Editing a nanobody against a Planctomycetaceae protein

The target was a carboxypeptidase regulatory-like domain-containing protein from Planctomycetaceae. Its binding site spanned a set of β-strands and the loops beside them, and the binder was a nanobody of 117 residues.

Target sequence: MKLPHCFSTSILAGCLLLLSGCGGVSDAPTLVVVKGKVTLDGQPLETGNVLFVPIDGKGRADAGPVVKGEYELKCTAGEKRVEITSQVEADKPAADGLPDYKSRIPAKYNRATTLTATVKSSAENTIDFAVTSK

Starting nanobody: EVQLVESGGGLVQTGGSLRLSCTASGSIGGFYRAGWYRQVPGTQYELVAGIYSDGSTNYEDSVKGRFTISRDNAKNTLYLQMNSLKPEDTGMYYCAGVNFRTGQLSWGQGTQVTVSS

Folding the sequences together gives this model.
């Protein structure tokens, strides 16, 4: 018997201290796998990150690394804005003396992205991205 | 891994102000993107405000002009200044950030904001 998603403490003594099952406030969202390929200027992006952000601002963002041109992450279904970065440590520390980072991928693919993806709840999601350095 | 701890929530009257703080155990400047999310129980999380490593910001439409996100890398702290609060701003507020190197999303424990009429 699975424990329910809902945590509820009842005044009803003897009703067990188990966490009773009901549709709960703390239910984890259903996650689906998304995978695909990322190219930079036609070549596999050796290292980087992909961030999926719900377009409507409802729900969490989810991220995964790009390794040797491939990525895999888990996220909720729905329409996503996609941000792609490939960070390297900058030559100089940030103003606070800590390490600083910069992306090799232009802002039009990350903070100013127009990339989107549709993540399906009941199908395998293979979604590829081709970005350019200019 | 970076730990995030929020503070500054509380009960406030409509029209009031609160300032949320989020302190990181590691460098907050190491986040590609950091921000504040909120959730009313039984609903989805909603991005309230975000700040990128270059200092650029974005806001949910319903908070534009009332909320200001900022960060102080020397204090390793992310802030959300909330002015002109409304009952619909009530919710649990979470700090979150995406690490540059790992792509990992770090998520705090949350701080409650309650706006009474």
């Amino acid at each position: 018997m699975k424990l329910p998603h809902c945590f509820s403490t009842s005044i009803l003594a003897g009703c067990l201290l188990l966490l009773s099952g009901c549709g709960g406030v703390s239910d984890a969202p259903t996650l689906v796998v998304v995978k695909g390929k990322v190219t930079l200027d036609g070549q596999p992006l050796e290292t980087g990150n992909v961030l999926f952000v719900p377009i409507d601002g409802k729900g969490r963002a989810d991220a995964g690394p790009v390794v040797k041109g491939e990525y895999e992450l888990k996220c909720t279904a729905g329409e996503k804005r996609v941000e792609i970065t490939s960070q390297v440590e900058a030559d100089k520390p940030a103003a606070d003396g800590l390490p600083d980072y910069k992306s090799r991928i232009p802002a039009k693919y990350n903070r100013a992205t127009t990339l989107t993806a549709t993540v399906k709840s009941s199908a395998e999601n293979t979604i590829d991205f081709a970005v350019t350095s200019k | 891994e970076v730990q995030l701890v929020e503070s500054g929530g509380g009960l406030v009257q409509t029209g009031g102000s609160l300032r949320l703080s989020c302190t990181a155990s590691g460098s907050i400047g190491g986040f590609y993107r950091a921000g504040w999310y909120r959730q009313v129980p039984g609903t989805q999380y909603e991005l309230v405000a975000g700040i990128y490593s270059d200092g650029s910001t974005n806001y949910e439409d319903s908070v534009k002009g009332r909320f200001t996100i900022s960060r102080d890398n020397a204090k390793n702290t992310l802030y959300l200044q909330m002015n002109s609060l409304k009952p619909e701003d009530t919710g649990m507020y979470y700090c979150a950030g995406v690490n540059f190197r790992t792509g990992q999303l770090s998520w705090g424990q949350g701080t409650q904001v309650t706006v009474s009429s």

Residues are numbered sequentially along each chain, not by an antibody scheme. The target's strands presented nonpolar Leu51, aromatic Tyr101, polar Asn49 and acidic Glu83, while its loops supplied Arg60 and Arg111. All structures and outcomes here were computed from models of the interface, not measured. Each mutant was made from the best design so far, the incumbent, and compared with it.

1. The first mutant had aspartate in place of Tyr32 and leucine in place of Arg33, both in CDR1. Tyr32 had hydrogen-bonded to target Glu83 and rested against target Thr85 and Asn110; Arg33 had touched target Leu51, near the like charge of target Arg81. With these edits installed, the nanobody was predicted to be an inferior binder. It could not be placed reliably on the target, perhaps because aspartate removed a ring and brought negative charge toward Glu83.

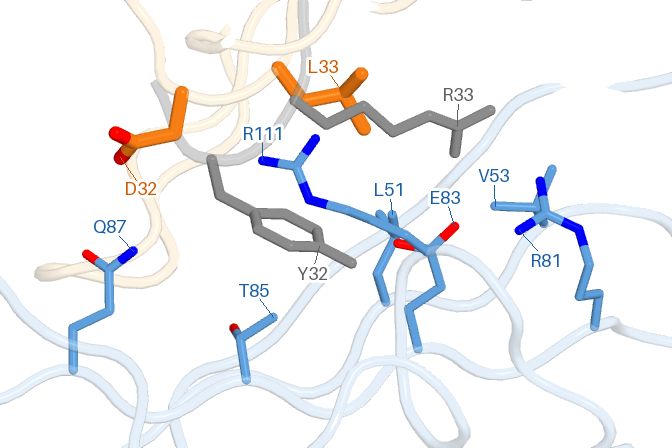
Aspartate in place of Tyr32 and leucine in place of Arg33 are shown near target Leu51, Arg81 and Glu83, with old side chains gray, new ones orange and target residues blue. Dashes in these pictures mark polar contacts in a single prediction; the text goes by what most predictions agree on, which may be fewer bonds.

2. In CDR3, serine was put in place of Phe100 and arginine in place of Gly103. Both old residues had made backbone hydrogen bonds to target Asn49, and the phenyl ring had lain against target Gln87 and Tyr101. This variant was modelled as a weaker binder than the incumbent. No dependable pose emerged, and either the lost ring or the added bulk could have been responsible.

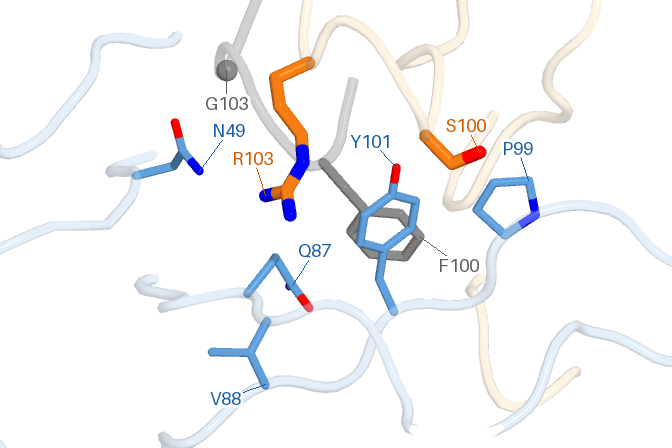
Serine in place of Phe100 and arginine in place of Gly103 are overlaid on the earlier pose, near target Asn49, Gln87 and Tyr101.

3. This mutant carried leucine in place of Ser27 in CDR1 and tyrosine in place of Asp54 in CDR2. Ser27 had only grazed target Leu98, whereas Asp54 had formed a salt bridge with target Arg111. In the predictions, this form performed worse than the incumbent. Its placement was uncertain; loss of the charge pair was a plausible cause, though the edits were not separated.

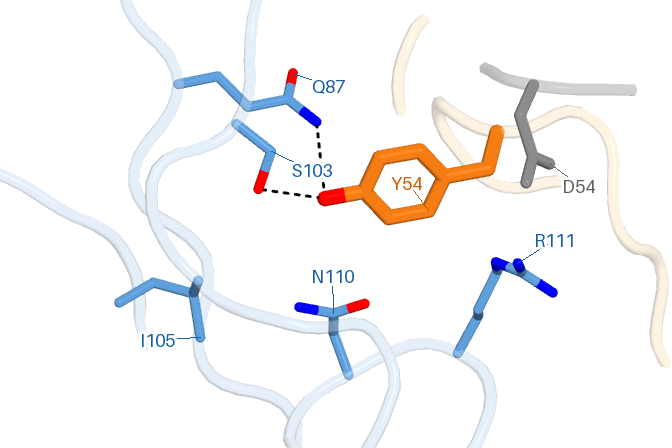
Tyrosine in place of Asp54 is shown with target Asn110 and Arg111.

4. Isoleucine in place of Tyr32 was combined with leucine in place of Tyr52 in CDR2. Both tyrosines had hydrogen-bonded to target Glu83, and Tyr52 had also packed against that residue and target Arg111. The change was predicted to hurt binding. The model settled on no clear arrangement, possibly because aliphatic side chains cannot donate hydrogen bonds to a carboxylate.

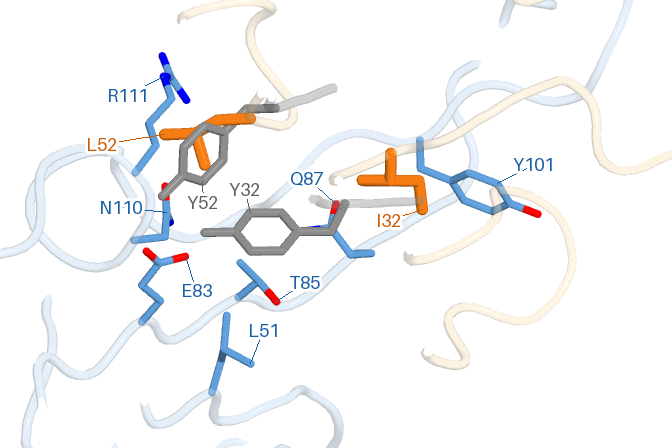
Isoleucine in place of Tyr32 and leucine in place of Tyr52 are overlaid on the earlier pose, near target Glu83, Thr85 and Arg111.

5. Arginine in place of Tyr52 was tried alone, replacing the ring that met target Glu83 and Arg111. With arginine installed, the nanobody was expected to prove an inferior binder. Its contacts could not be assigned with confidence. Arginine might have paired with Glu83, but it would also have faced the positive charge of Arg111.

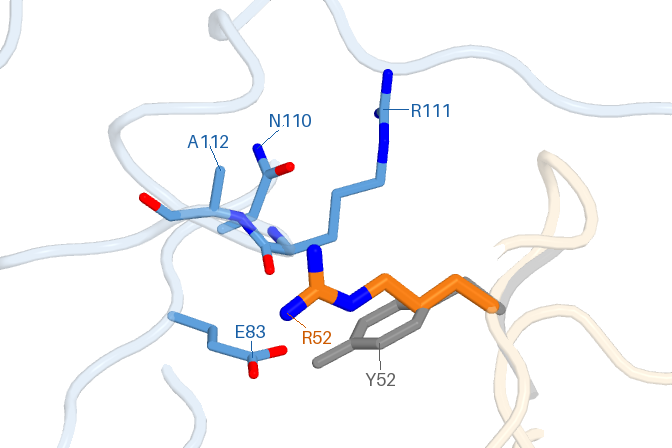
Arginine in place of Tyr52 is overlaid on the earlier pose, near target Glu83 and Arg111.

6. CDR3 received arginine in place of Val98 and aspartate in place of Phe100. Val98 had rested on target Leu51, and Phe100 on target Gln87 and Tyr101. The mutant was computed to bind more weakly than the incumbent. It had no trustworthy pose, and charged groups were probably poor substitutes where nonpolar side chains had packed.

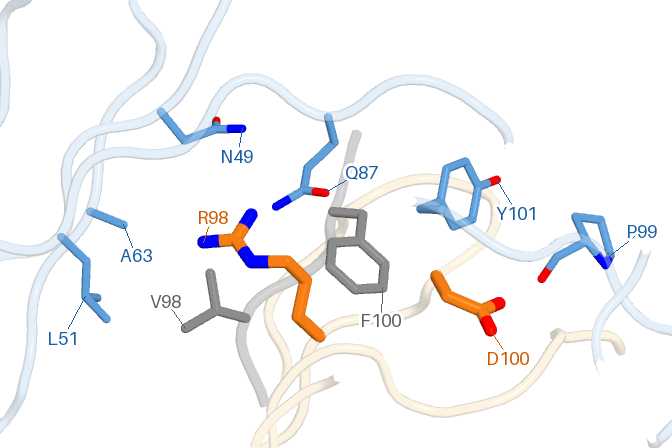
Arginine in place of Val98 and aspartate in place of Phe100 are overlaid on the earlier pose, near target Leu51, Gln87 and Tyr101.

7. Glutamate in place of Tyr52 put an acid where the ring had touched target Glu83 and Arg111. This form was predicted to perform worse than the incumbent, and its position on the target was unresolved. Since neither charge had served, the neutral tyrosine seemed better suited to lying beside both an acid and a base.

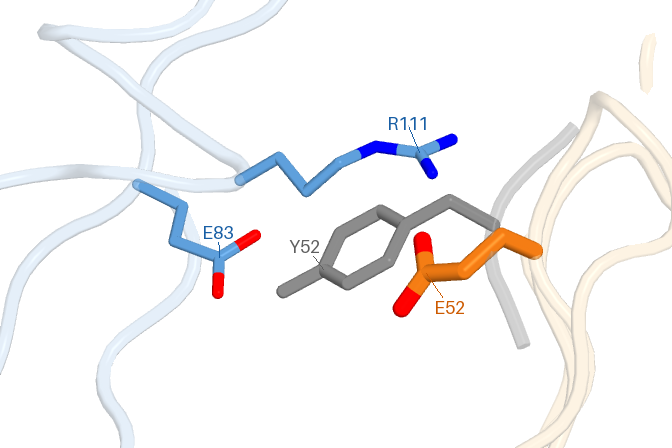
Glutamate in place of Tyr52 is shown with target Glu83 and Arg111.

8. Tyrosine in place of Gly30 in CDR1 came with isoleucine in place of Ser56 in CDR2. The old residues had scarcely reached target Tyr101 and Arg111, respectively. The change greatly helped predicted binding, and this mutant became the incumbent. Tyr30 now packed against target Tyr101, and Ile56 against target Arg111. The larger side chains probably buried surface that the small ones had left open, although the share owed to each was unknown.

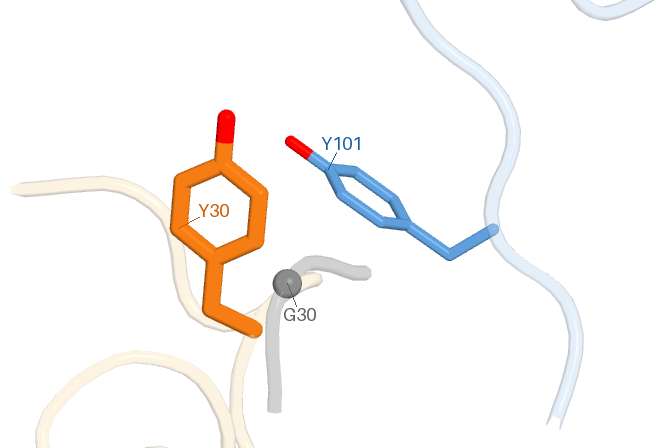
Tyrosine in place of Gly30 is shown with target Tyr101.

9. Asparagine was put in place of Tyr32 and histidine in place of Tyr52. Both tyrosines had bonded to target Glu83, and in this incumbent Tyr32 also bonded to the backbone of target Arg111. With these edits installed, the nanobody was modelled as an inferior binder. Asn32 only brushed target Thr85 and Gln87, while His52 kept contact with Arg111 alone. The pose shifted: binder Arg33 gained a salt bridge to Glu83, binder Val98 and Leu105 met target Asn49 and Asp62, and binder Phe100 lost its bond to Asn49. The gains apparently did not repay the lost hydrogen bonds.

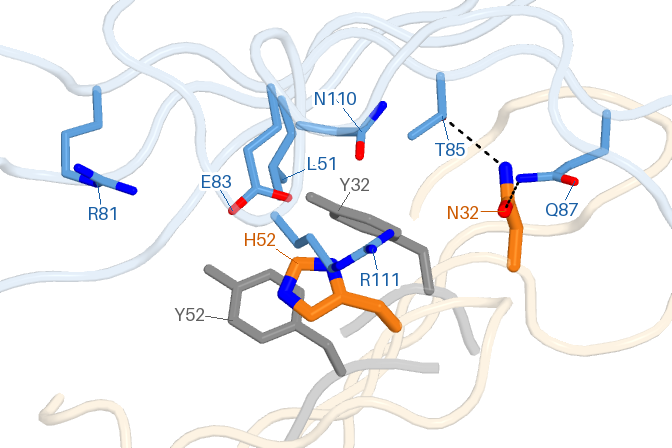
Asparagine in place of Tyr32 and histidine in place of Tyr52 are shown with target Glu83, Thr85, Gln87 and Arg111.

10. This mutant had lysine in place of Asp54, the partner of target Arg111, and leucine in place of Phe100, the neighbour of target Gln87 and Tyr101. It was predicted to be a weaker binder than the incumbent. Leu100 kept both packing contacts and binder Leu105 reached target Asp62, but Lys54 made no lasting contact. The charge reversal beside Arg111 was the likelier cause, though it was not tested alone.

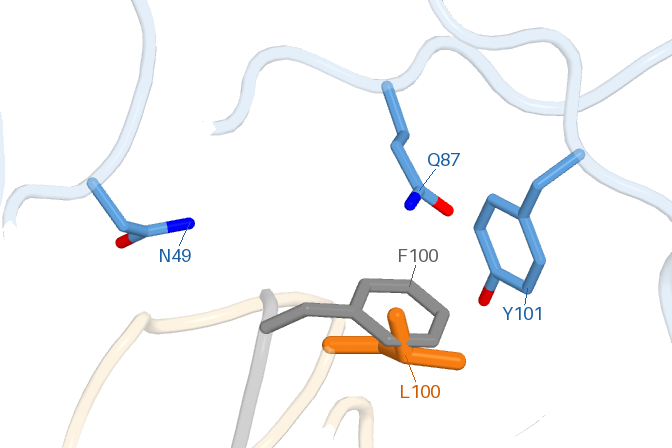
Leucine in place of Phe100 is shown with target Asn49, Gln87 and Tyr101.

11. Glutamate was put in place of Gly103, whose backbone had bonded to target Asn49. This form performed about on a par with the incumbent in the predictions and was not kept. Glu103 retained that bond, lay against target Thr47 and Gly48, and bonded to the Gly48 backbone. Binder Arg101 and Leu105 gained contact with target Tyr101 and Asp62, while binder Phe100 lost its bond to Asn49. Gains and losses may have cancelled.

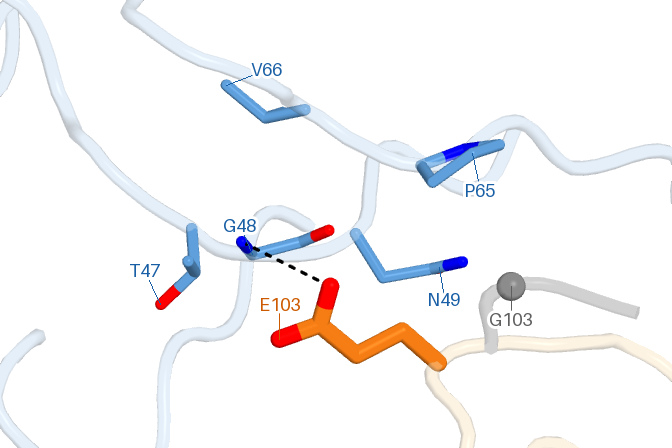
Glutamate in place of Gly103 is shown with target Thr47, Gly48 and Asn49.

12. In CDR3, methionine was put in place of Leu105, which had only skimmed target Arg60, Ala61 and Asp62. The edit was computed to help binding and was carried forward in a new incumbent. Met105 lay along target Ala61, Asp62 and Ala63, and binder Val98 also reached Ala63. The longer, flexible side chain probably followed this stretch more closely than branched leucine could.

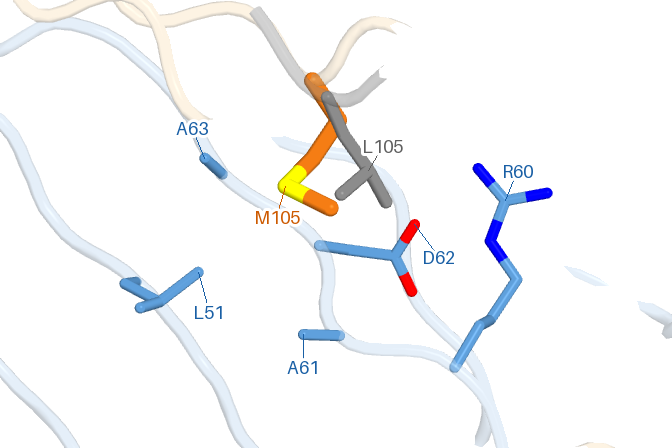
Methionine in place of Leu105 is shown with target Arg60, Ala61, Asp62 and Ala63.

13. Arginine in place of Tyr52 was tried in the new incumbent, where the tyrosine still met target Glu83 and Arg111. With it installed, the nanobody was predicted to be a far inferior binder. No reliable pose was found, suggesting that the packing added elsewhere could not make up for this tyrosine.

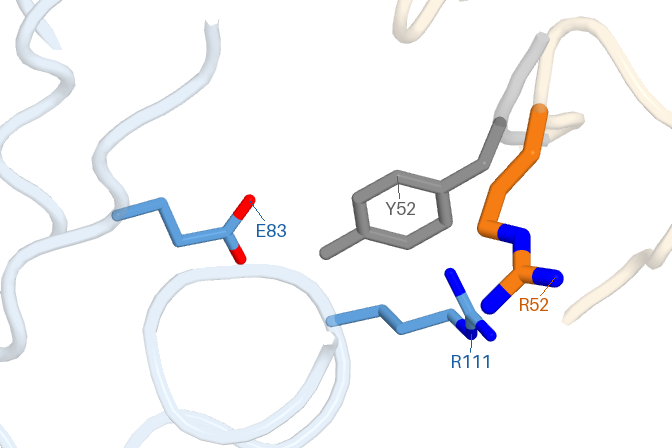
Arginine in place of Tyr52 is shown with target Glu83 and Arg111.

14. Leucine in place of Tyr30 was paired with glycine in place of Met105. Tyr30 had touched target Tyr101, and Met105 target Ala61 to Ala63. The variant was modelled as a much weaker binder than the incumbent. Leu30 still met Tyr101, but Gly105 held no stable contact. Binder Tyr45 and Val98 lost their packing against target Gly59 and Leu51, although binder Tyr32 gained target Asn110. The contacts pointed to the missing methionine, but the lost ring could also have mattered.

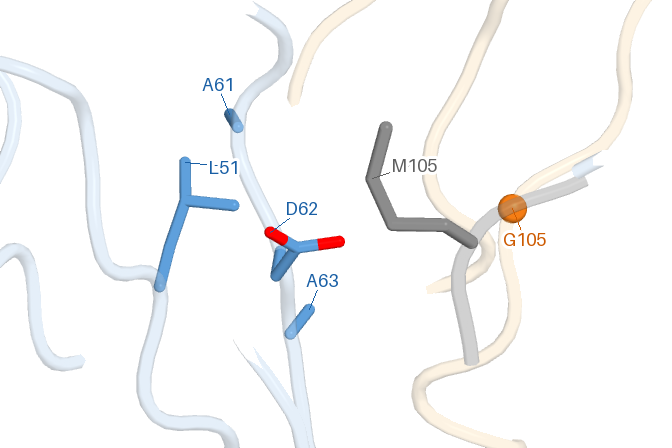
Glycine in place of Met105 is shown with target Leu51, Ala61, Asp62 and Ala63.

15. Serine was put in place of Gly29, a CDR1 residue in marginal contact with target Tyr101. This form was expected to perform about as well as the incumbent, which was retained. Ser29 found no consistent partner, so the position probably contributed little to the interface.

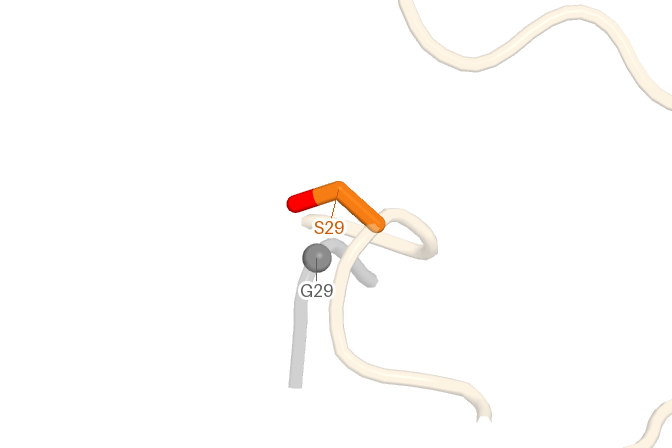
Serine in place of Gly29 is shown, with no target residue near enough to draw.

16. Arginine in place of Tyr30 and lysine in place of Tyr52 replaced one ring lying against target Tyr101 and another against target Glu83 and Arg111. The change was predicted to hurt binding severely. The mutant could not be positioned with confidence. Lysine may have been repelled by Arg111, though its effect was not separable from that of Arg30.

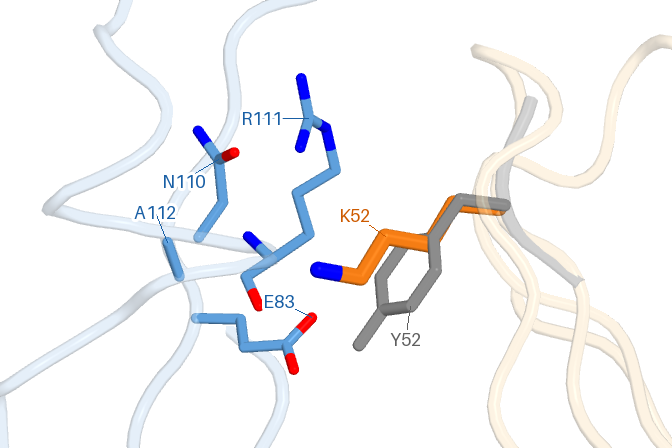
Lysine in place of Tyr52 is overlaid on the earlier pose, near target Glu83 and Arg111.

The best design was mutant 12, with tyrosine in place of Gly30, isoleucine in place of Ser56 and methionine in place of Leu105. It was predicted to bind far better than the starting nanobody, and its interface was modelled with moderate confidence.

Final nanobody: EVQLVESGGGLVQTGGSLRLSCTASGSIGYFYRAGWYRQVPGTQYELVAGIYSDGITNYEDSVKGRFTISRDNAKNTLYLQMNSLKPEDTGMYYCAGVNFRTGQMSWGQGTQVTVSS

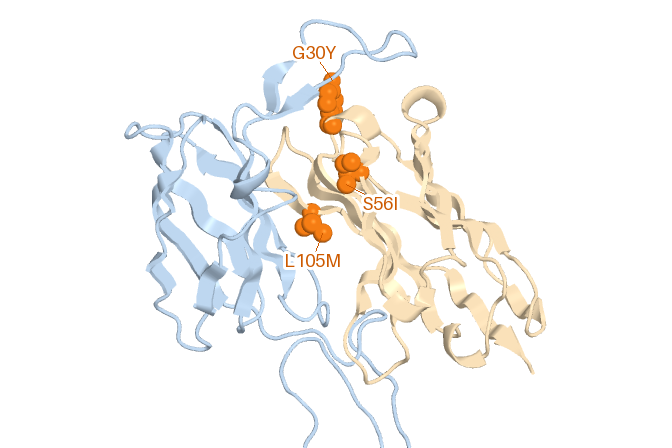
The final complex is shown with the target pale blue, the binder pale orange and the side chains that differ from the start as orange spheres.

Against this target, the predictions favored binder tyrosines at 32 and 52 to hydrogen-bond with target Glu83, and aspartate at 54 to pair with target Arg111. Around that polar core they favored broad packing: tyrosine at 30 against target Tyr101 together with isoleucine at 56 against Arg111, and methionine at 105 along target Ala61 to Ala63. Nonpolar binder residues Val98 and Phe100 also appeared worth keeping, although, like most of these positions, they were edited only in double mutants. The predictions argued against every tested replacement of binder Tyr52 and, less directly, against positive charge near target Arg111 or small or charged side chains at the binder's packing positions.